User: My nanobody covers a helical stretch and a neighbouring strand on a YCII-related domain-containing protein from the pseudomallei group. What does that surface offer?

Target: MYVIDIRYTAPLERIDDALERHRAYLQRHFDAGVFVACGPKVPRDGGVILAVRIERDRLDAILETDPFVTEGLVTYTVTEFKTTRVAPGVNLPALPS

Starting nanobody: EVQLVESGGRLVRTGGSLRLSCAASGFTFSDYPMGWFRQAPGKEREVVAAIARSGSETWHADSVKGRFTISRDNAKNTVYLQMNSLKPEDTAVYYCAAREVTRGEGGKFIYWGQGTQVTVSS

Backbone model:
């Protein structure tokens, strides 16, 4: 499972100008079952995406074509963790331990 | 030393086609996502297309979608822009650029070419 930590490097006005294109990009990967949650940080200086059911090289490819990334508005980090525990009733994949 | 060298820009008629190339050297090309940008006189530089390191994912701006296609050949250290159905509005200097990616981080476009002029006449 992956955590994508996005940091805005442009003014919010420029982020907001690109937001519709970014949301369309996100929707494609939600529909594919790869993105399972996302949202802006509080306070709003970036965002977070949770991703599953994908290999790292493939995840890197889809992140590299995010409009926020291609328009030079953000930087990001990717953290992989093993999902050894998932709360009952949460629809997330868990790794056998 | 890092170099990105664009070629293929020239004068063409409206409705024509061009293929731009960008030859890369001085870095491990297959580790870098690439983009094509353009800048018309008196306008801000804008991204027109982007491609992931592997070439498996691409993105195109709405103004060029269906007409322009970005591709890459990692064996030849080259990124391409196929431009079809050219319009006068496509007149600009076109730049290729490499985006920094370090250890789980997506960074900025840090390497830039000198640009190649594309002029589309009516």
């Amino acid at each position: 499972m992956y955590v994508i930590d996005i940091r805005y490097t442009a003014p919010l006005e420029r982020i907001d100008d690109a937001l519709e294109r970014h949301r369309a990009y996100l929707q494609r990967h939600f529909d594919a079952g790869v993105f399972v949650a996302c949202g802006p940080k509080v306070p709003r200086d970036g965002g977070v995406i949770l991703a599953v059911r994908i290999e790292r090289d493939r995840l890197d490819a889809i992140l590299e074509t995010d409009p926020f990334v291609t328009e030079g508005l953000v930087t990001y980090t990717v953290t992989e963790f093993k999902t050894t525990r998932v709360a009952p009733g949460v629809n997330l994949p868990a790794l056998p331990s | 030393e890092v170099q990105l060298v664009e070629s293929g820009g020239r004068l063409v008629r409206t409705g024509g086609s061009l293929r731009l190339s960008c030859a890369a050297s001085g870095f491990t090309f297959s580790d870098y996502p690439m983009g094509w940008f353009r800048q018309a006189p008196g306008k801000e530089r804008e991204v027109v297309a982007a491609i992931a390191r592997s070439g498996s994912e691409t993105w195109h701006a709405d103004s060029v979608k269906g007409r322009f296609t970005i591709s890459r050949d990692n064996a030849k250290n080259t990124v391409y822009l196929q431009m079809n159905s050219l319009k006068p509005e496509d007149t600009a200097v076109y730049y290729c650029a490499a985006r920094e990616v370090t250890r789980g981080e997506g960074g900025k476009f840090i390497y830039w070419g000198q640009g190649t002029q594309v002029t589309v006449s009516s």

Expert: The target's helical face mixes acidic Asp57, Asp60 and Glu64 with compact Ala61, Val69 and Thr70, while the strand from Val74 to Val78 offers backbone hydrogen bonds. Numbering is sequential along each chain, with no antibody scheme. Every structure and binding change here is computed, not measured. Each mutant is compared with the parent sequence, meaning the best design so far.

User: Can you tell me whether p.Gly107Asn improves or worsens binding?

Expert: It worsens predicted binding. Gly107, in the binder's CDR3 loop, only grazes target Val74 and Thr75, and with asparagine the nanobody cannot be placed reliably. The loop may need glycine's small size or backbone flexibility here, so Gly107 stays.

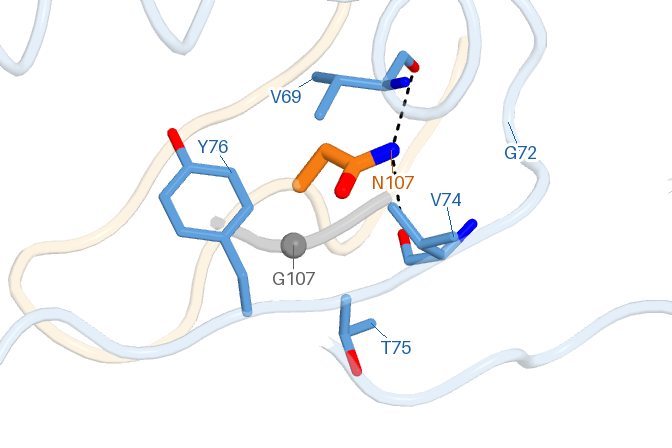
The p.Gly107Asn site, with the old residue gray, the new one orange, and target residues including Val74, Thr75 and Tyr76 blue. Here and below, any dashes link polar atoms that lie close in one sampled model; only those that persist from model to model count as bonds in the text.

User: Would p.Arg53His make a stronger or a weaker candidate?

Expert: Much stronger, by prediction. In CDR2, Arg53 forms salt bridges with target Asp60 and Glu64. Histidine instead hydrogen-bonds to Asp57 and Glu64 and rests against Ala61, keeping the packing and backbone hydrogen bond with Glu64. A compact polar ring seems to fit this acidic helix better than a long, flexible cation. His53 enters the parent sequence.

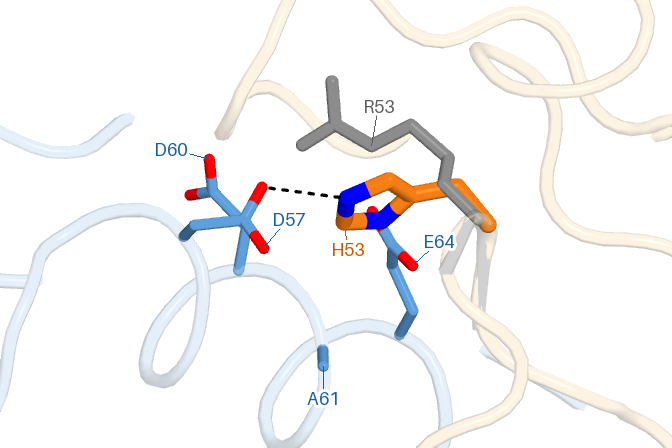
The p.Arg53His site beside target Asp57, Asp60, Ala61 and Glu64.

User: Is p.Arg103Lys bad news for binding?

Expert: No, the prediction is neutral. Arg103 in CDR3 brushes target Arg56, Asp57 and Asp60, and lysine brushes only Arg56. Exchanging positive side chains at such a loose contact appears to matter little, and the parent sequence keeps arginine.

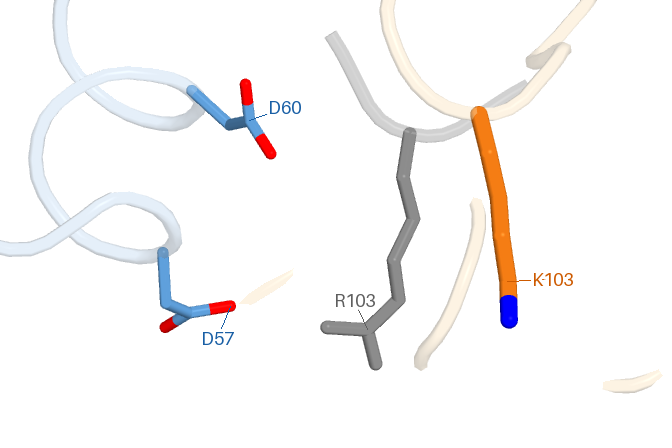
The p.Arg103Lys site near target Asp57 and Asp60.

User: Do p.His53Arg and p.Gly106Ser together strengthen binding?

Expert: No, modelled binding gets much weaker. Binder Arg53 recovers its salt bridges but gives up histidine's contacts with target Asp57 and Ala61. In CDR3, Ser106 keeps glycine's backbone hydrogen bond to target Tyr76 and adds packing there. Losing histidine could explain the drop, so serine's own effect is unclear. Neither mutation is kept.

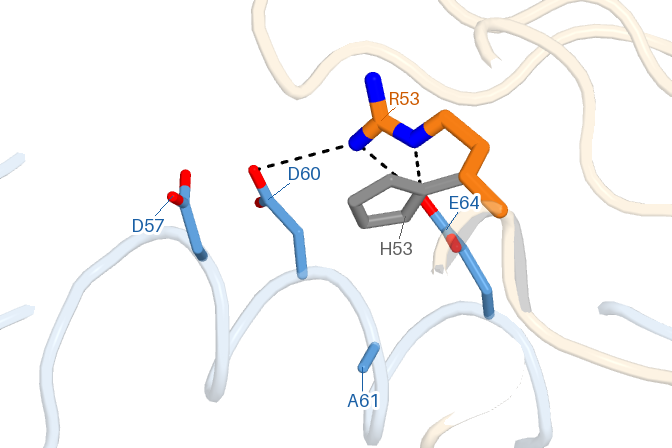
The p.His53Arg site with target Asp57, Asp60, Ala61 and Glu64.

User: Does p.Ile110Ser compromise binding relative to the parent sequence?

Expert: Yes, severely, in the prediction. Ile110 in CDR3 has no consistent contact with the target, yet the serine mutant finds no dependable binding position. Contacts do not explain this; perhaps the hydrophobic side chain supports the loop's shape. Isoleucine stays.

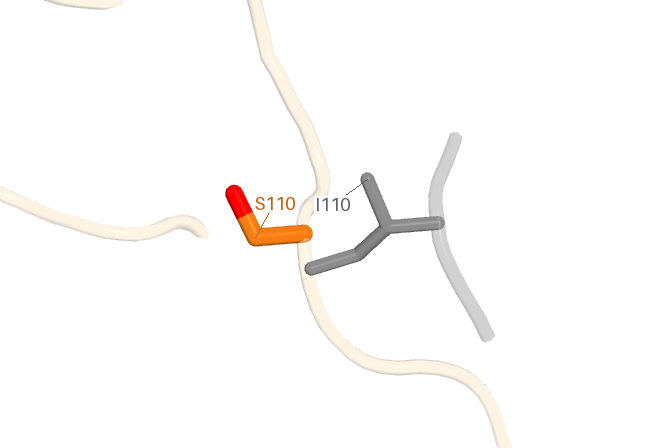
The p.Ile110Ser site, with no target residue near enough to show.

User: Is p.Arg103Trp with p.Gly106Ile a gain-of-affinity combination?

Expert: No, it greatly reduces predicted affinity and is set aside. Binder Trp103 loses arginine's faint contacts. Binder Ile106 keeps the backbone bond to target Tyr76 and lies against Glu64 and Tyr76, while binder Arg99 moves its hydrogen bond from the backbone of target Glu64 to that of Val69. Added packing does not guarantee a gain, and neither mutation can be blamed alone.

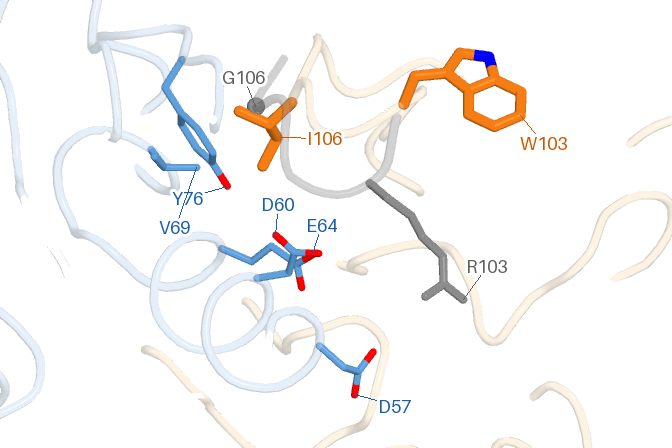
The p.Arg103Trp and p.Gly106Ile sites with target Asp57, Asp60, Glu64, Val69 and Tyr76.

User: Does pairing p.Pro33Arg with p.Gly106Arg improve or worsen binding?

Expert: It worsens computed binding sharply. In the parent sequence, Pro33 of CDR1 rests on target Glu64 and Gly106 pairs with the backbone of target Tyr76. The mutant has no trustworthy placement and is dropped. One or both long, charged side chains may be hard to accommodate.

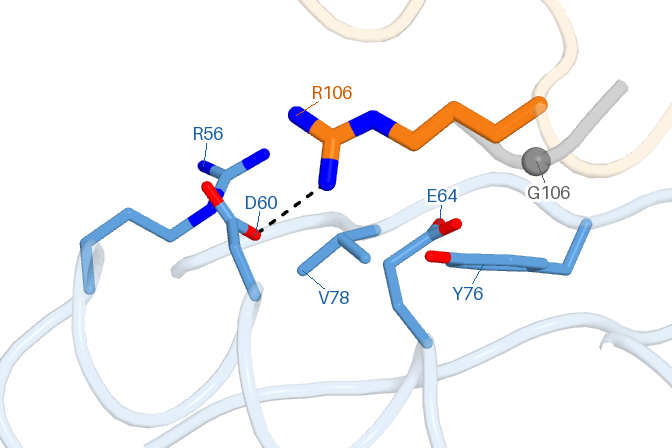
The p.Gly106Arg site among target Arg56, Asp60, Glu64, Tyr76 and Val78.

User: Would a mutant with p.Ser56Arg and p.Phe109Arg be stronger or weaker?

Expert: Far weaker, the model suggests. Binder Ser56 hydrogen-bonds to target Arg58, and binder Phe109 lightly meets target Thr70. How the mutant would dock is uncertain. Repulsion from target Arg58 or loss of the aromatic ring could contribute. The parent sequence stands.

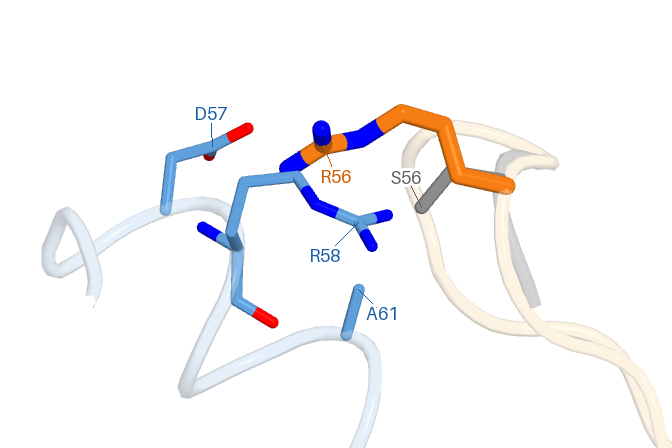
The p.Ser56Arg site, overlaid on the parent's pose, near target Asp57, Arg58 and Ala61.

User: Frankly, is p.Glu57Phe bad news?

Expert: Yes, predicted binding suffers heavily. Glu57 in CDR2 forms a salt bridge with target Arg58 and lies along Ala61, Ile62 and Thr65. With phenylalanine, no convincing complex emerges. The ring removes the charge and may be too bulky against the helix, so glutamate remains.

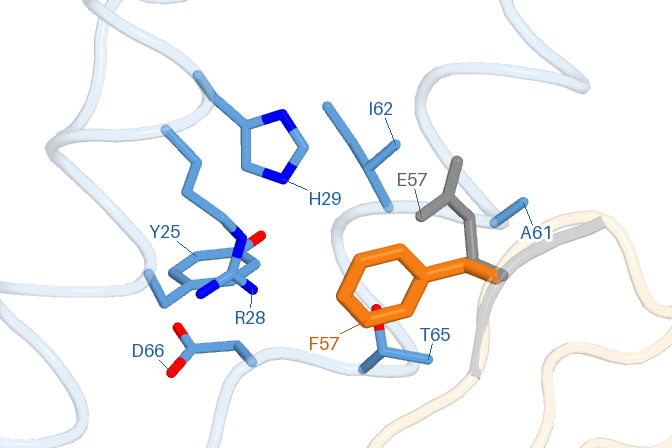
The p.Glu57Phe site, overlaid on the parent's pose, with target residues including Ala61, Ile62 and Thr65.

User: Does p.Arg99Met strengthen binding?

Expert: Yes, it strengthens modelled binding. Arg99 in CDR3 hydrogen-bonds to the backbone of target Glu64 and leans on Glu64 and Val69. Methionine keeps only the Val69 contact. Elsewhere, binder Val47 gains packing with target Thr70, and binder Ala52 loses it with Glu64. An uncharged, hydrophobic chain probably suits valine well enough to outweigh the lost bond. Met99 joins the parent sequence.

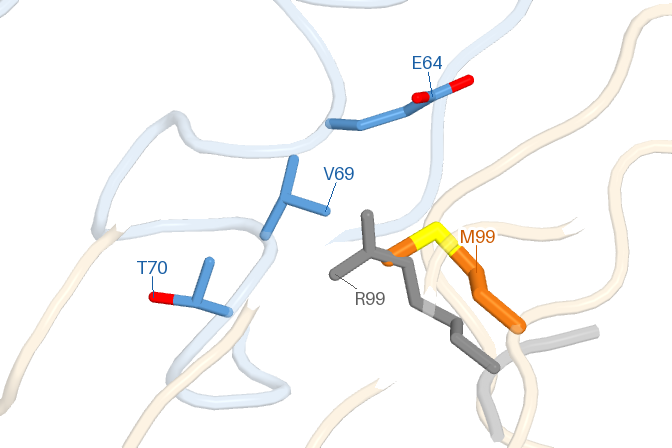
The p.Arg99Met site beside target Glu64, Val69 and Thr70.

User: Does p.Pro33Gly compromise binding?

Expert: No, it is predicted to roughly match the parent sequence. Proline's packing against target Glu64 gives way to a backbone hydrogen bond, and binder Ala52, Met99 and Val101 all gain contact with that glutamate. These changes may offset the missing ring. With no clear gain, Pro33 stays.

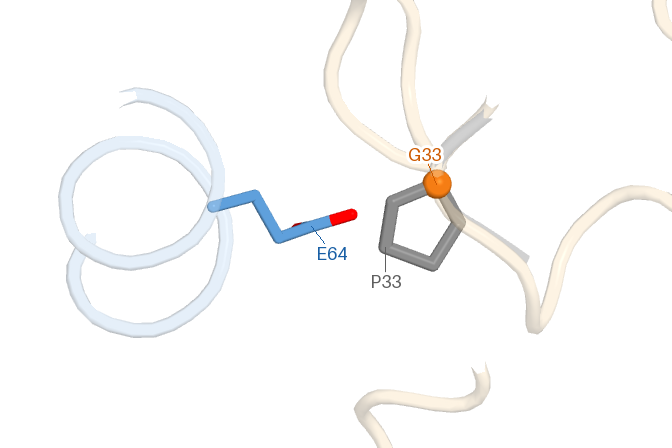
The p.Pro33Gly site next to target Glu64.

User: Is p.Gly107Ile a gain-of-affinity mutation?

Expert: No, expected affinity falls steeply. Binder Gly107 skims target Val69 and the strand from Val74 to Tyr76. Isoleucine presses on Val69, and although new contacts appear elsewhere, binder His53 loses its bond to target Asp57 and its packing with Ala61. Bulk here may disturb the fit along the helix. Glycine is retained.

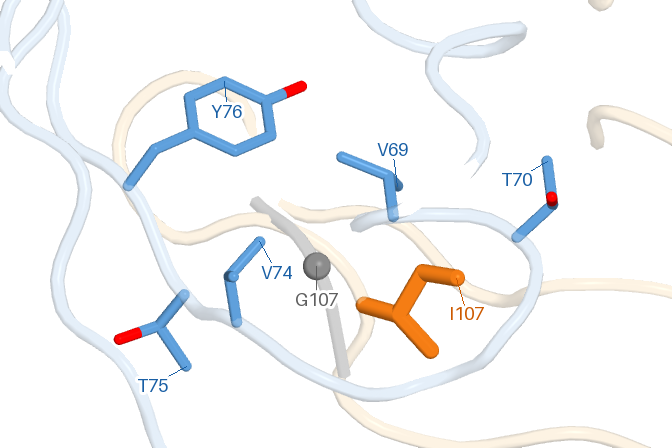
The p.Gly107Ile site with target Val69, Thr70, Val74, Thr75 and Tyr76.

User: Can you tell me whether p.His53Arg alone improves or worsens binding?

Expert: It worsens predicted binding greatly. Binder His53 now nestles against target Asp57, Asp60, Ala61 and Glu64, whereas arginine engages only Asp60 and Glu64. Even with salt bridges, opposite charge seems a poor substitute for the ring's fit. His53 stays.

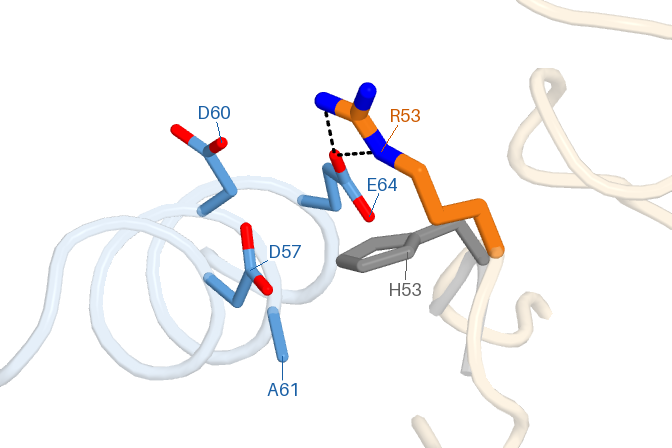
The p.His53Arg site facing target Asp57, Asp60, Ala61 and Glu64.

User: Would p.Ser56Asp plus p.Gly107Leu give a stronger or a weaker candidate?

Expert: Much weaker, as modelled, so neither is kept. Binder Asp56, like serine at this stage, only grazes target Arg58. Binder Leu107 trades glycine's light strand contacts for packing against target Gly72. The nanobody shifts, breaking its His53 bond to target Asp57 and its Val47 and Ala50 contacts with target Thr70. This fits a need for glycine at 107, though aspartate may contribute.

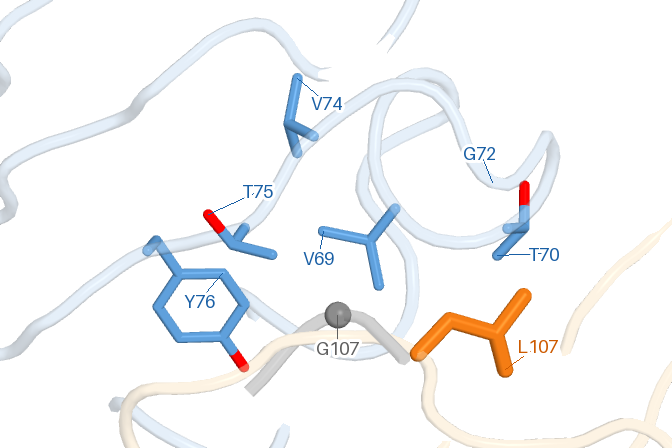
The p.Gly107Leu site with target residues including Val69, Thr70 and Gly72.

User: Is combining p.Ala50Thr and p.Gly106Phe bad news for binding?

Expert: Yes, computed binding suffers badly. Binder Ala50 sits against target Thr70, and binder Gly106 bonds to the backbone of target Tyr76. The mutant cannot be positioned with confidence and is discarded. Branched threonine might crowd Thr70, or phenylalanine might fit poorly; the pair leaves this open.

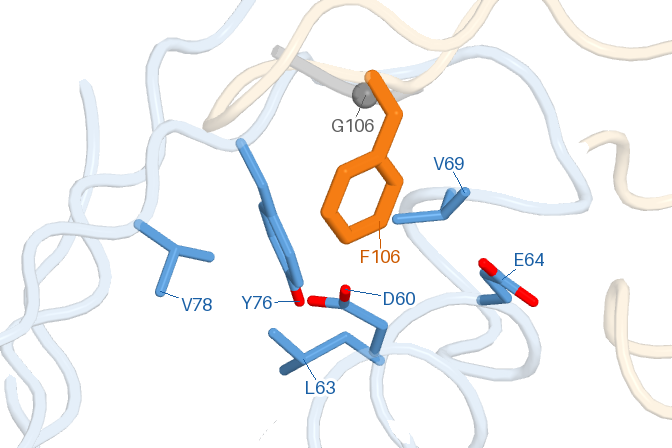
The p.Gly106Phe site with target residues including Leu63, Glu64 and Tyr76.

User: Do p.Gly106Tyr and p.Phe109Trp together strengthen binding?

Expert: Yes, predicted binding strengthens. Binder Tyr106 keeps the backbone bond to target Tyr76, packs against that residue and hydrogen-bonds to Arg56. Where binder Phe109 only brushes target Val69 and Thr70, tryptophan hydrogen-bonds to the Thr70 backbone. Binder Glu105 also gains a salt bridge with target Arg7, while binder Val47 loses contact with Thr70. Both new rings carry a polar group, which may explain the gain, but neither earns separate credit. Both enter the parent sequence.

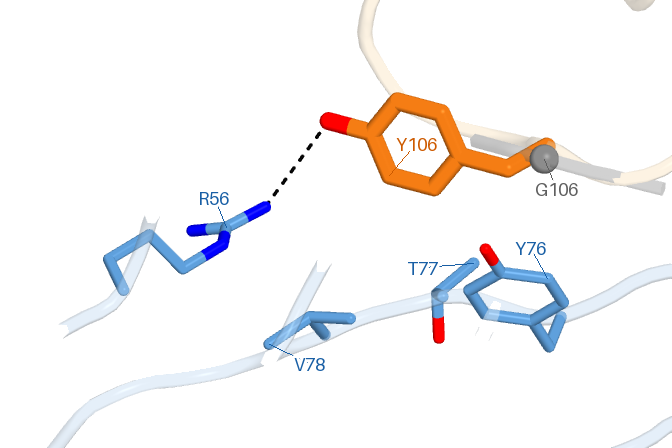
The p.Gly106Tyr site beside target Arg56, Tyr76, Thr77 and Val78.

User: Do p.Pro33Leu and p.Tyr106Ile compromise binding relative to that parent sequence?

Expert: Yes, they compromise modelled binding. Binder Leu33 rests on target Glu64 as proline does. Binder Ile106 preserves the contacts with target Tyr76 but lacks the hydroxyl to bond with Arg56. Despite added packing elsewhere, binder His53 also loses contact with target Asp60 and Ala61. Either mutation could be responsible, and neither is carried forward.

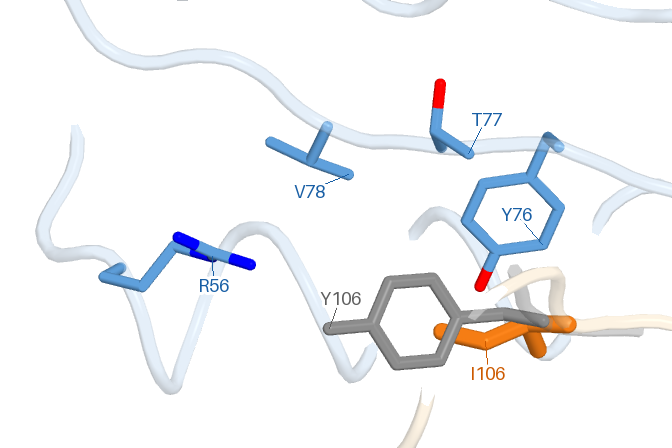
The p.Tyr106Ile site near target Arg56, Tyr76, Thr77 and Val78.

User: Which design comes out best overall?

Expert: The one carrying p.Arg53His, p.Arg99Met, p.Gly106Tyr and p.Phe109Trp. It is predicted to bind far better than the start, with a confidently modelled interface.

Its sequence: EVQLVESGGRLVRTGGSLRLSCAASGFTFSDYPMGWFRQAPGKEREVVAAIAHSGSETWHADSVKGRFTISRDNAKNTVYLQMNSLKPEDTAVYYCAAMEVTRGEYGKWIYWGQGTQVTVSS

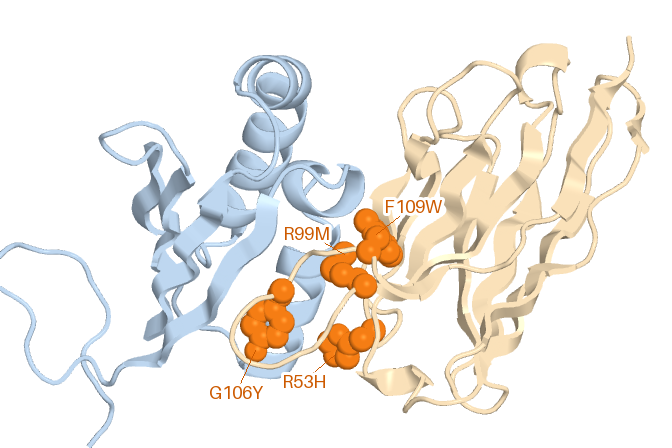
The whole final complex, with the target pale blue, the binder pale orange and side chains that differ from the start as orange spheres.

User: So what does this target want from a binder?

Expert: Along the helical face, the predictions favor close fit over extra positive charge. The clearest preference is a compact, hydrogen-bonding histidine at binder position 53, spanning target Asp57 to Glu64, followed by hydrophobic methionine at 99 against target Val69. Binder Pro33, Val47, Ala50, Ala52, Glu57 and Trp59 supply the surrounding packing, with glycine also tolerated at 33.

Toward the strand, they favor a backbone bond from binder position 106 to target Tyr76 and, as a pair, polar aromatics at 106 and 109 that reach target Arg56 and the Thr70 backbone. Binder Glu105 provides a negative charge for target Arg7 and joins binder Lys108 against target Thr75.

The predictions argue against arginine at binder position 53, phenylalanine at 57 and serine at 110. They also favor leaving 107 as glycine: like Ile110, it appears to matter far more than its contacts suggest.